The target is a DUF4258 domain-containing protein from Methanothrix.

Target sequence: MSESPCPFSLQESLFGFKRSPFMPEELIRAMRSLILQGRIAFTDHARIRMFERCIESNAVIDLILKGEIIERYTESTPCPSALILGPIENHACHVVAALCRDRVKIITVYWPDEEEWLDSRKRRCK

Starting nanobody, numbered sequentially along the chain: QVQLQESGGGLVQAGGSLRLSCAASGNISSLLLMGWYRQAPGKEREFVAGIRRNRILTADSVKGRFTISRDNAKNTVYLQMNSLKPEDTAVYYCAAGRQRTPMDYWGQGTQVTVSS

The two are predicted to dock like this:
Amino acid sequence: MSESPCPFSLQESLFGFKRSPFMPEELIRAMRSLILQGRIAFTDHARIRMFERCIESNAVIDLILKGEIIERYTESTPCPSALILGPIENHACHVVAALCRDRVKIITVYWPDEEEWLDSRKRRCK
Amino acid sequence: QVQLQESGGGLVQAGGSLRLSCAASGNISSLLLMGWYRQAPGKEREFVAGIRRNRILTADSVKGRFTISRDNAKNTVYLQMNSLKPEDTAVYYCAAGRQRTPMDYWGQGTQVTVSS
Repeated sequence: MSESPCPFSLQESLFGFKRSPFMPEELIRAMRSLILQGRIAFTDHARIRMFERCIESNAVIDLILKGEIIERYTESTPCPSALILGPIENHACHVVAALCRDRVKIITVYWPDEEEWLDSRKRRCK
Repeated sequence: QVQLQESGGGLVQAGGSLRLSCAASGNISSLLLMGWYRQAPGKEREFVAGIRRNRILTADSVKGRFTISRDNAKNTVYLQMNSLKPEDTAVYYCAAGRQRTPMDYWGQGTQVTVSS
């Protein structure tokens, strides 16, 4: 078995919790609040990825309402974003969503590749 | 297991039209969607249009100019390309996918060249 999670620095692991002005729980709550107000948009890239994978918009919405953030991208443009893990039709799915002031933008949607992800959660080492 | 054969490419002047065809054969009963991608030299392959059962998606860059359709046999997909521009010059690939997976099968590609 050559599959293992990538090592990460102890400070990044511990301070990922505490480095961001949004803790993961606060970030997902803010996203959910906007989504429940109907303030969600899908990029062209996301729409294409969803079409290719037979994933409907309501499934993505449900995933965000029930899923969990597994990575944060605080320096992404135009807005900070996160990778959210949840099931769609009993299969693990990844959604990248950005938290913008006026809406959540869905950036991409995909099925995590087992060669790149351990248990759909942690990136595998090169 | 599934073979895709494109046809209809060629040289056309800007403003002209072409119709691409993609015939699927083999074990096609599991296919949920078919579509067209294109790749210009030095660029990444990009989605053009796709069709699955009752849904069509067309890339914004060609919306209103290109139309995807399927015949009654559901084994052949067409791409009607109108108002062609030099930036539409590319190799056009037919692709097909099964449930939940991205496109699993790819044709050999057909060249479309739009001269100014």

All structures here are modeled and all binding outcomes predicted from them, with nothing measured.

## Variant 1

L57I+R100L is far inferior to the starting design by the score. In CDR2, Leu57 rests against the target's helical Ile48 and Phe51, while Ile57 reaches only Phe51. In CDR3, Leu100 keeps Arg100's packing with the target's His91 and Trp111 but cannot hydrogen-bond to His91. Either loss could contribute.

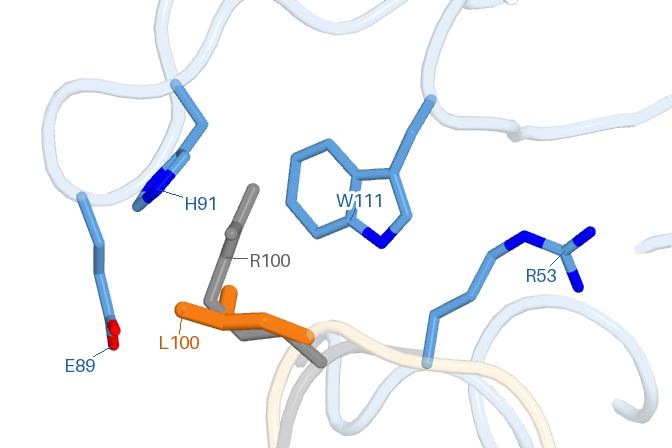
R100L near target Arg53, Glu89, His91 and Trp111, with the old side chain gray, the new one orange and the target's residues blue. Dashes in these pictures mark polar contacts in a single prediction; some don't hold up in repeat predictions, and the text doesn't count them.

## Variant 2

I51F+R52F+L57F, all in CDR2, is predicted to impair binding severely. The model finds no reliable pose, leaving the cause uncertain. The original Arg52 lies against the target's Phe51 and Cys54 and forms a salt bridge with Glu56. Phenylalanine cannot supply that charge, and the added rings may crowd the loop.

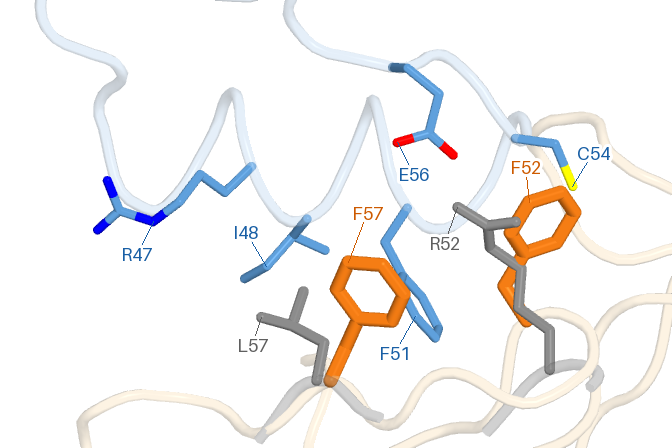
L57F and R52F laid onto the earlier pose, near target Ile48, Phe51 and Glu56.

## Variant 3

For I56T+R100F, the predicted effect is negative. Binder position 56 only grazes the target's Phe51 with either side chain. Phe100 still meets the target's His91 and Trp111, but Arg100's hydrogen bonds to His91 and, through the backbone, Trp111 disappear.

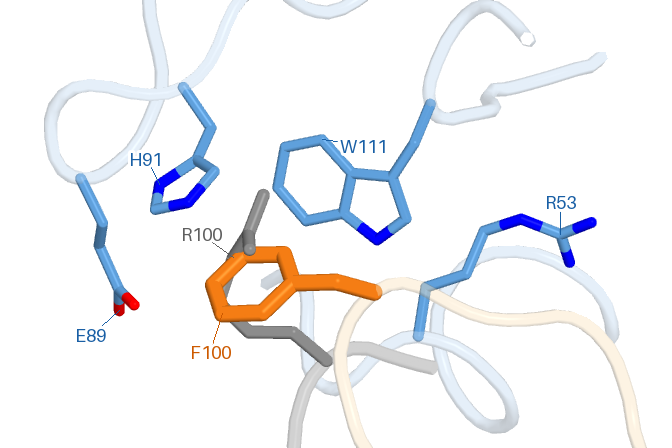
R100F near target Glu89, His91 and Trp111.

## Variant 4

I56T alone is predicted to be neutral. Threonine, like isoleucine, just brushes the target's Phe51. That points to R100F as the likelier cause of the previous decline, at least in this background.

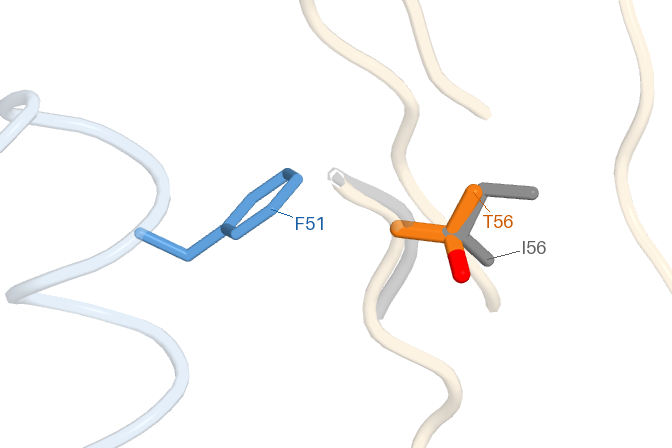
I56T beside target Phe51.

## Variant 5

R52I+L57Q is predicted to be strongly deleterious, and no dependable pose emerges. Isoleucine cannot reproduce Arg52's salt bridge to the target's Glu56, and glutamine puts a polar group where Leu57 covered Ile48 and Phe51. This pair alone cannot show which matters more.

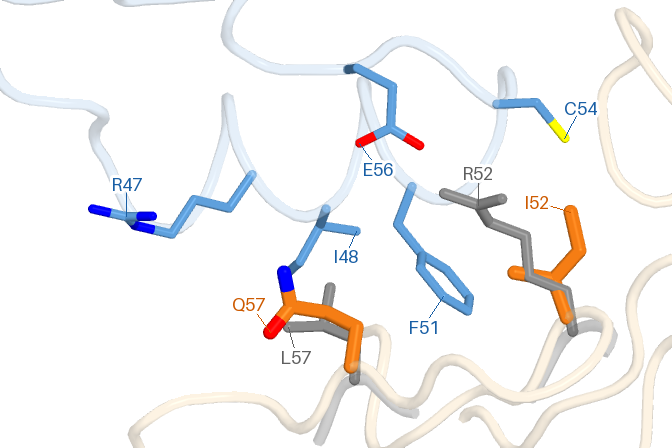
R52I and L57Q near target Ile48, Phe51, Cys54 and Glu56.

## Variant 6

L33M, in CDR1, leaves predicted binding essentially unchanged. Leu33 leans on the target's Glu52, and the longer methionine also reaches Cys54, apparently without benefit.

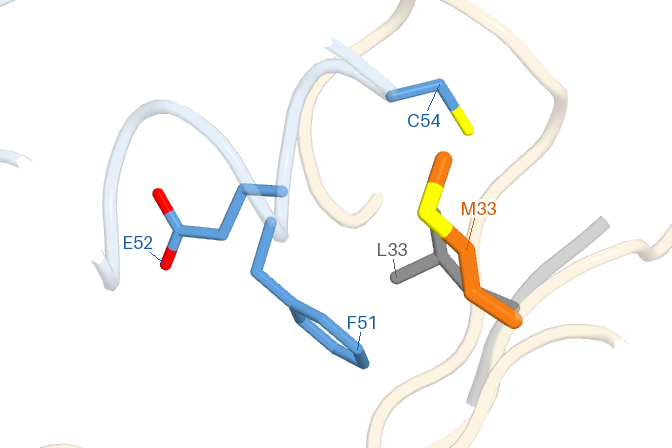
L33M near target Phe51, Glu52 and Cys54.

## Variant 7

The predicted effect of L57Q+R100K is negligible. Gln57 retains the target's Ile48 and Phe51 and adds Arg47, while Lys100 only skims Arg53, His91 and Trp111. The binder's Asp60 gains a salt bridge to Arg47 and a backbone hydrogen bond to Asp44, which may offset the looser contact. Since Gln57 is tolerated here, R52I becomes the main suspect in variant 5.

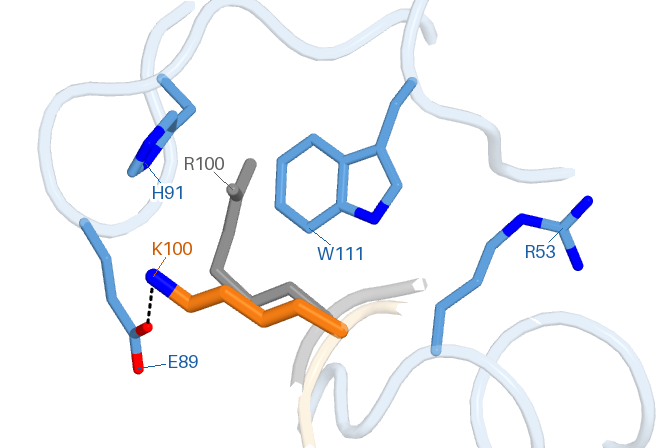
R100K near target Arg53, His91 and Trp111.

## Variant 8

N54S+R100Y+T101S is inferior by the score. Binder position 54 has no stable contact before or after, and Ser101 loses Thr101's faint touch on the target's Glu52. Tyr100 sits against the target's His91 and Trp111 and hydrogen-bonds to Glu89, but lacks Arg100's hydrogen bonds. This resembles variant 3, though the replacements cannot be separated.

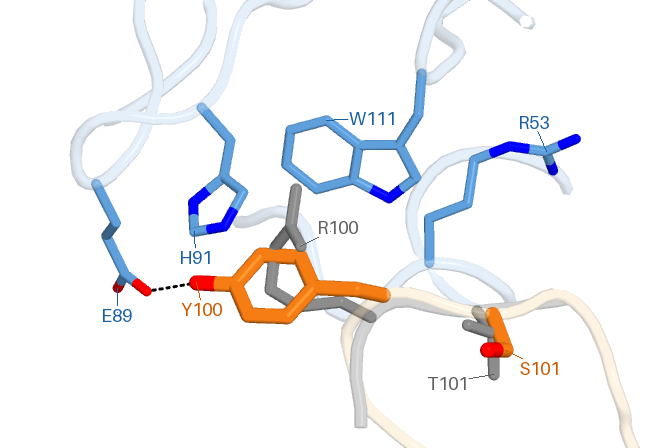
R100Y and T101S near target Glu89, His91 and Trp111.

## Variant 9

G50Y+R55P+L57N has a strongly negative predicted effect, and the model cannot place the binder with confidence. Tyrosine may not fit where Gly50 approaches the target's Phe51. Proline removes Arg55's salt bridge to Glu56 and constrains CDR2, and asparagine is shorter and more polar than Leu57.

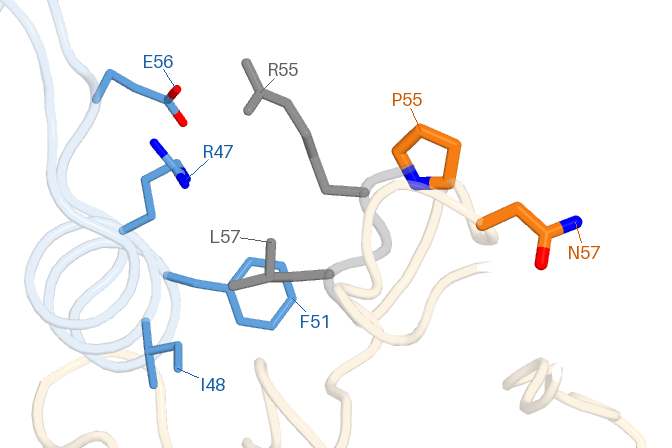
L57N and R55P laid onto the earlier pose, near target Ile48, Phe51 and Glu56.

## Variant 10

L33D+G50N is far inferior by the score, again without a trustworthy pose. Aspartate brings a negative charge to where Leu33 touched the target's Glu52, so repulsion is plausible. Asn50 may also be too large for the space beside Phe51. The starting design remains the running best.

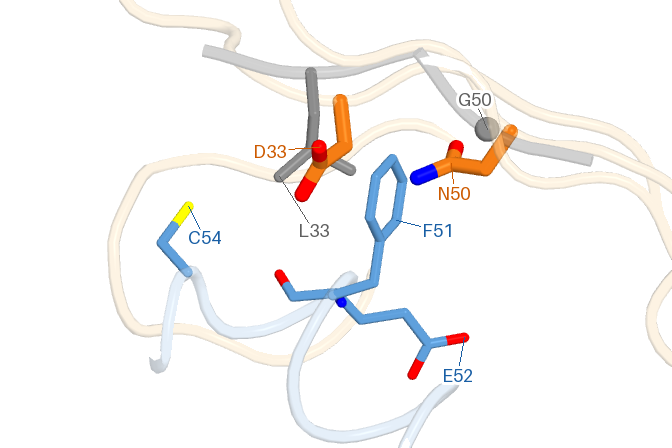
L33D and G50N near target Phe51, Glu52 and Cys54.

## Variant 11

L33Y+R100F is predicted to improve binding and becomes the running best. Tyr33 covers the target's Phe51 as well as Glu52, and Phe100 trades Arg100's hydrogen bonds for packing across Glu89, His91 and Trp111. The binder's Arg55, Pro102 and Met103 also settle against Phe51, Asp113 and Glu52, respectively. Because R100F accompanied a decline in variant 3, Tyr33 may drive the gain or help Phe100 fit, but it is not tested alone.

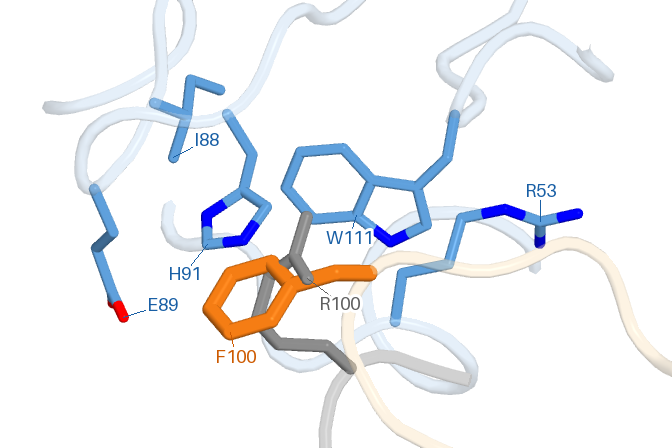
R100F near target Glu89, His91 and Trp111.

## Variant 12

P102S+M103R+D104Y, all in CDR3, is superior to variant 11 by the score and is carried forward. Where Pro102 touched the target's Asp113, Ser102 hydrogen-bonds to Arg53 and the Trp111 backbone. Met103 lay against Glu52, whereas Arg103 forms salt bridges with Asp113 and Glu115 in a target loop. Asp104 had no lasting contact, but Tyr104 lies along Glu52 and hydrogen-bonds to it. Losing a negative charge near this acidic surface may also help, though the credit is shared.

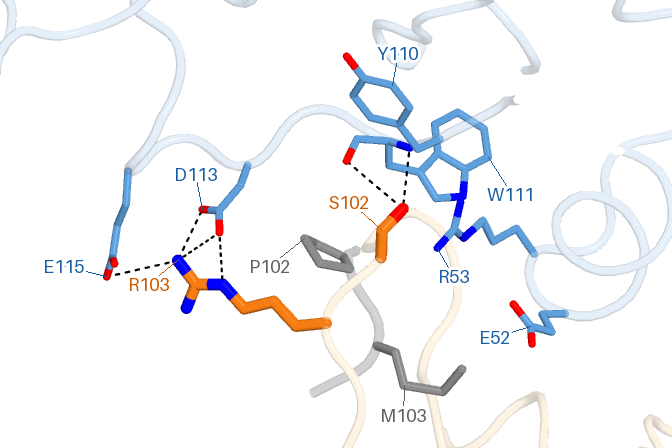
P102S and M103R near target Arg53, Trp111, Asp113 and Glu115.

## Variant 13

Adding G97L is predicted to be beneficial, giving a new running best. Gly97 in CDR3 made no steady contact, while leucine nestles against the target's Glu52 and Arg53. It probably fills a gap along the nonpolar stems of these charged side chains. The binder's Leu32 also gains packing with Arg53, and Arg103 with Asp113.

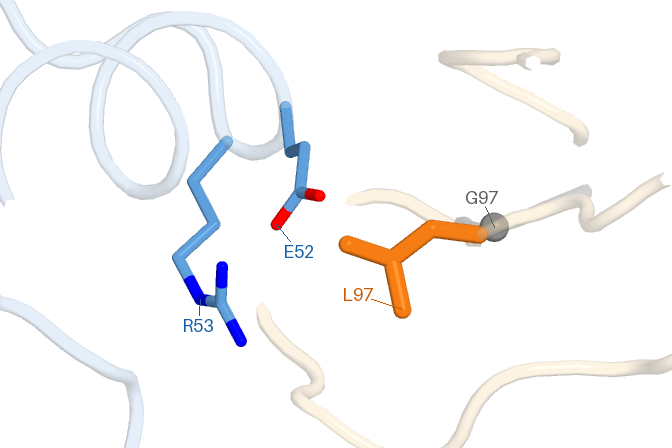
G97L beside target Glu52 and Arg53.

## Variant 14

F100Y is level with the running best by the score and is not kept. The ring maintains its contacts with the target's Glu89, His91 and Trp111, and the hydroxyl adds a hydrogen bond to Glu89. That bond may only repay the cost of displacing water.

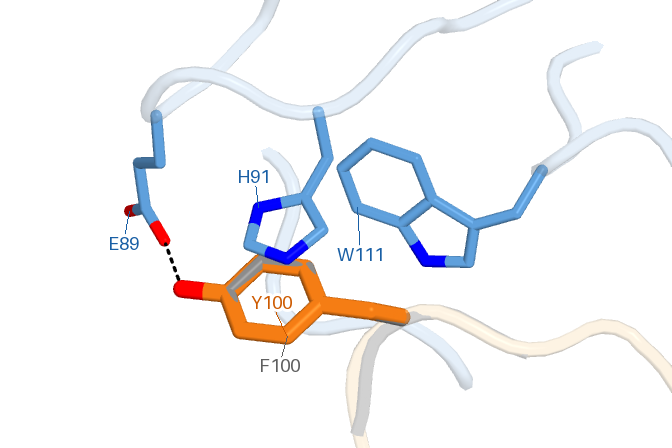
F100Y near target Glu89, His91 and Trp111.

## Variant 15

R103I is predicted to be neutral, so Arg103 stays. Isoleucine touches the target's Asp113 but gives up the salt bridges to Asp113 and Glu115. Those ion pairs therefore seem dispensable, which suggests that variant 12 owes more to its other replacements.

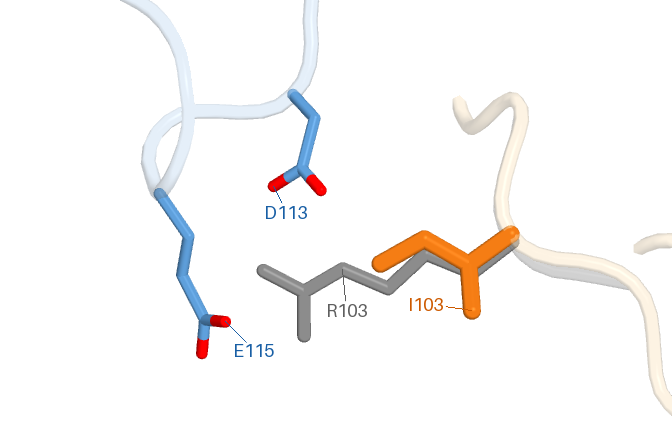
R103I near target Asp113 and Glu115.

## Variant 16

F100L+S102L is predicted to impair binding sharply. Leu100 keeps the target's His91 and Trp111 but loses Glu89. Leu102 meets Tyr110, Trp111 and Asp113 at the expense of Ser102's hydrogen bonds. The binder's Leu97 and Tyr104 also lose their contacts with Arg53, so the larger residue at 102 may be displacing CDR3, although Leu100 could share the blame.

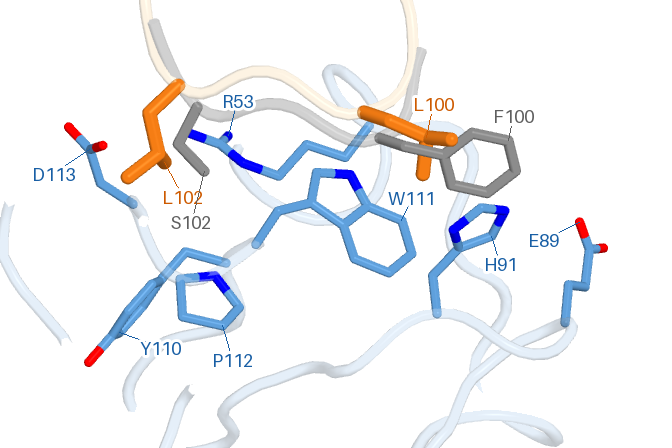
S102L and F100L near target Arg53, Glu89, His91, Tyr110, Trp111 and Asp113.

## What the predictions favor

The overall best is variant 13, carrying L33Y+G97L+R100F+P102S+M103R+D104Y. It is far superior to the start by the score, with a confidently modeled interface.

Final sequence: QVQLQESGGGLVQAGGSLRLSCAASGNISSLLYMGWYRQAPGKEREFVAGIRRNRILTADSVKGRFTISRDNAKNTVYLQMNSLKPEDTAVYYCAALRQFTSRYYWGQGTQVTVSS

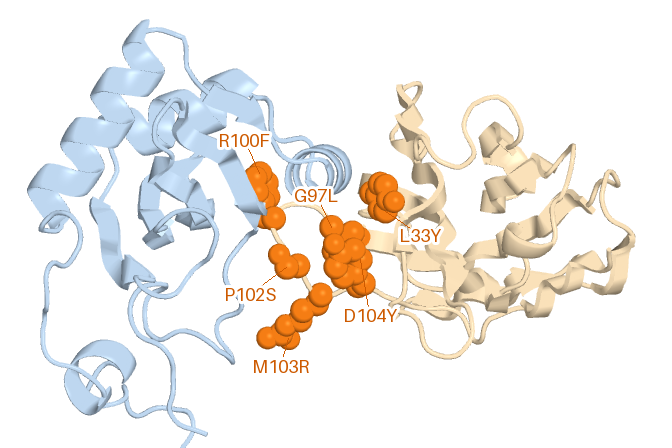
The final complex, with the target pale blue, the binder pale orange and side chains that differ from the start as orange spheres.

The predictions favor close coverage of the target's helical Ile48, Phe51, Glu52 and Arg53. The binder's Phe47 and Leu57 cover Ile48, and Tyr33, Arg52, Arg55 and Leu57 surround Phe51. Tyr37 and Tyr104 hydrogen-bond to Glu52, while Leu32 and Leu97 lie against Arg53. A hydrophobic side chain at 97 is the only gain isolated to a single replacement.

In this final context, CDR3 is best served by an aromatic ring at 100, phenylalanine or tyrosine, against the target's Glu89, His91 and Trp111. A small polar residue at 102 appears to suit Arg53 and the Trp111 backbone. Position 103 accepts arginine or isoleucine, so its charge looks optional.

The predictions argue against replacing Arg52 or Gly50, placing an acid at 33, or using leucine at 100 or 102. Each warning comes from combined replacements, so none is established individually.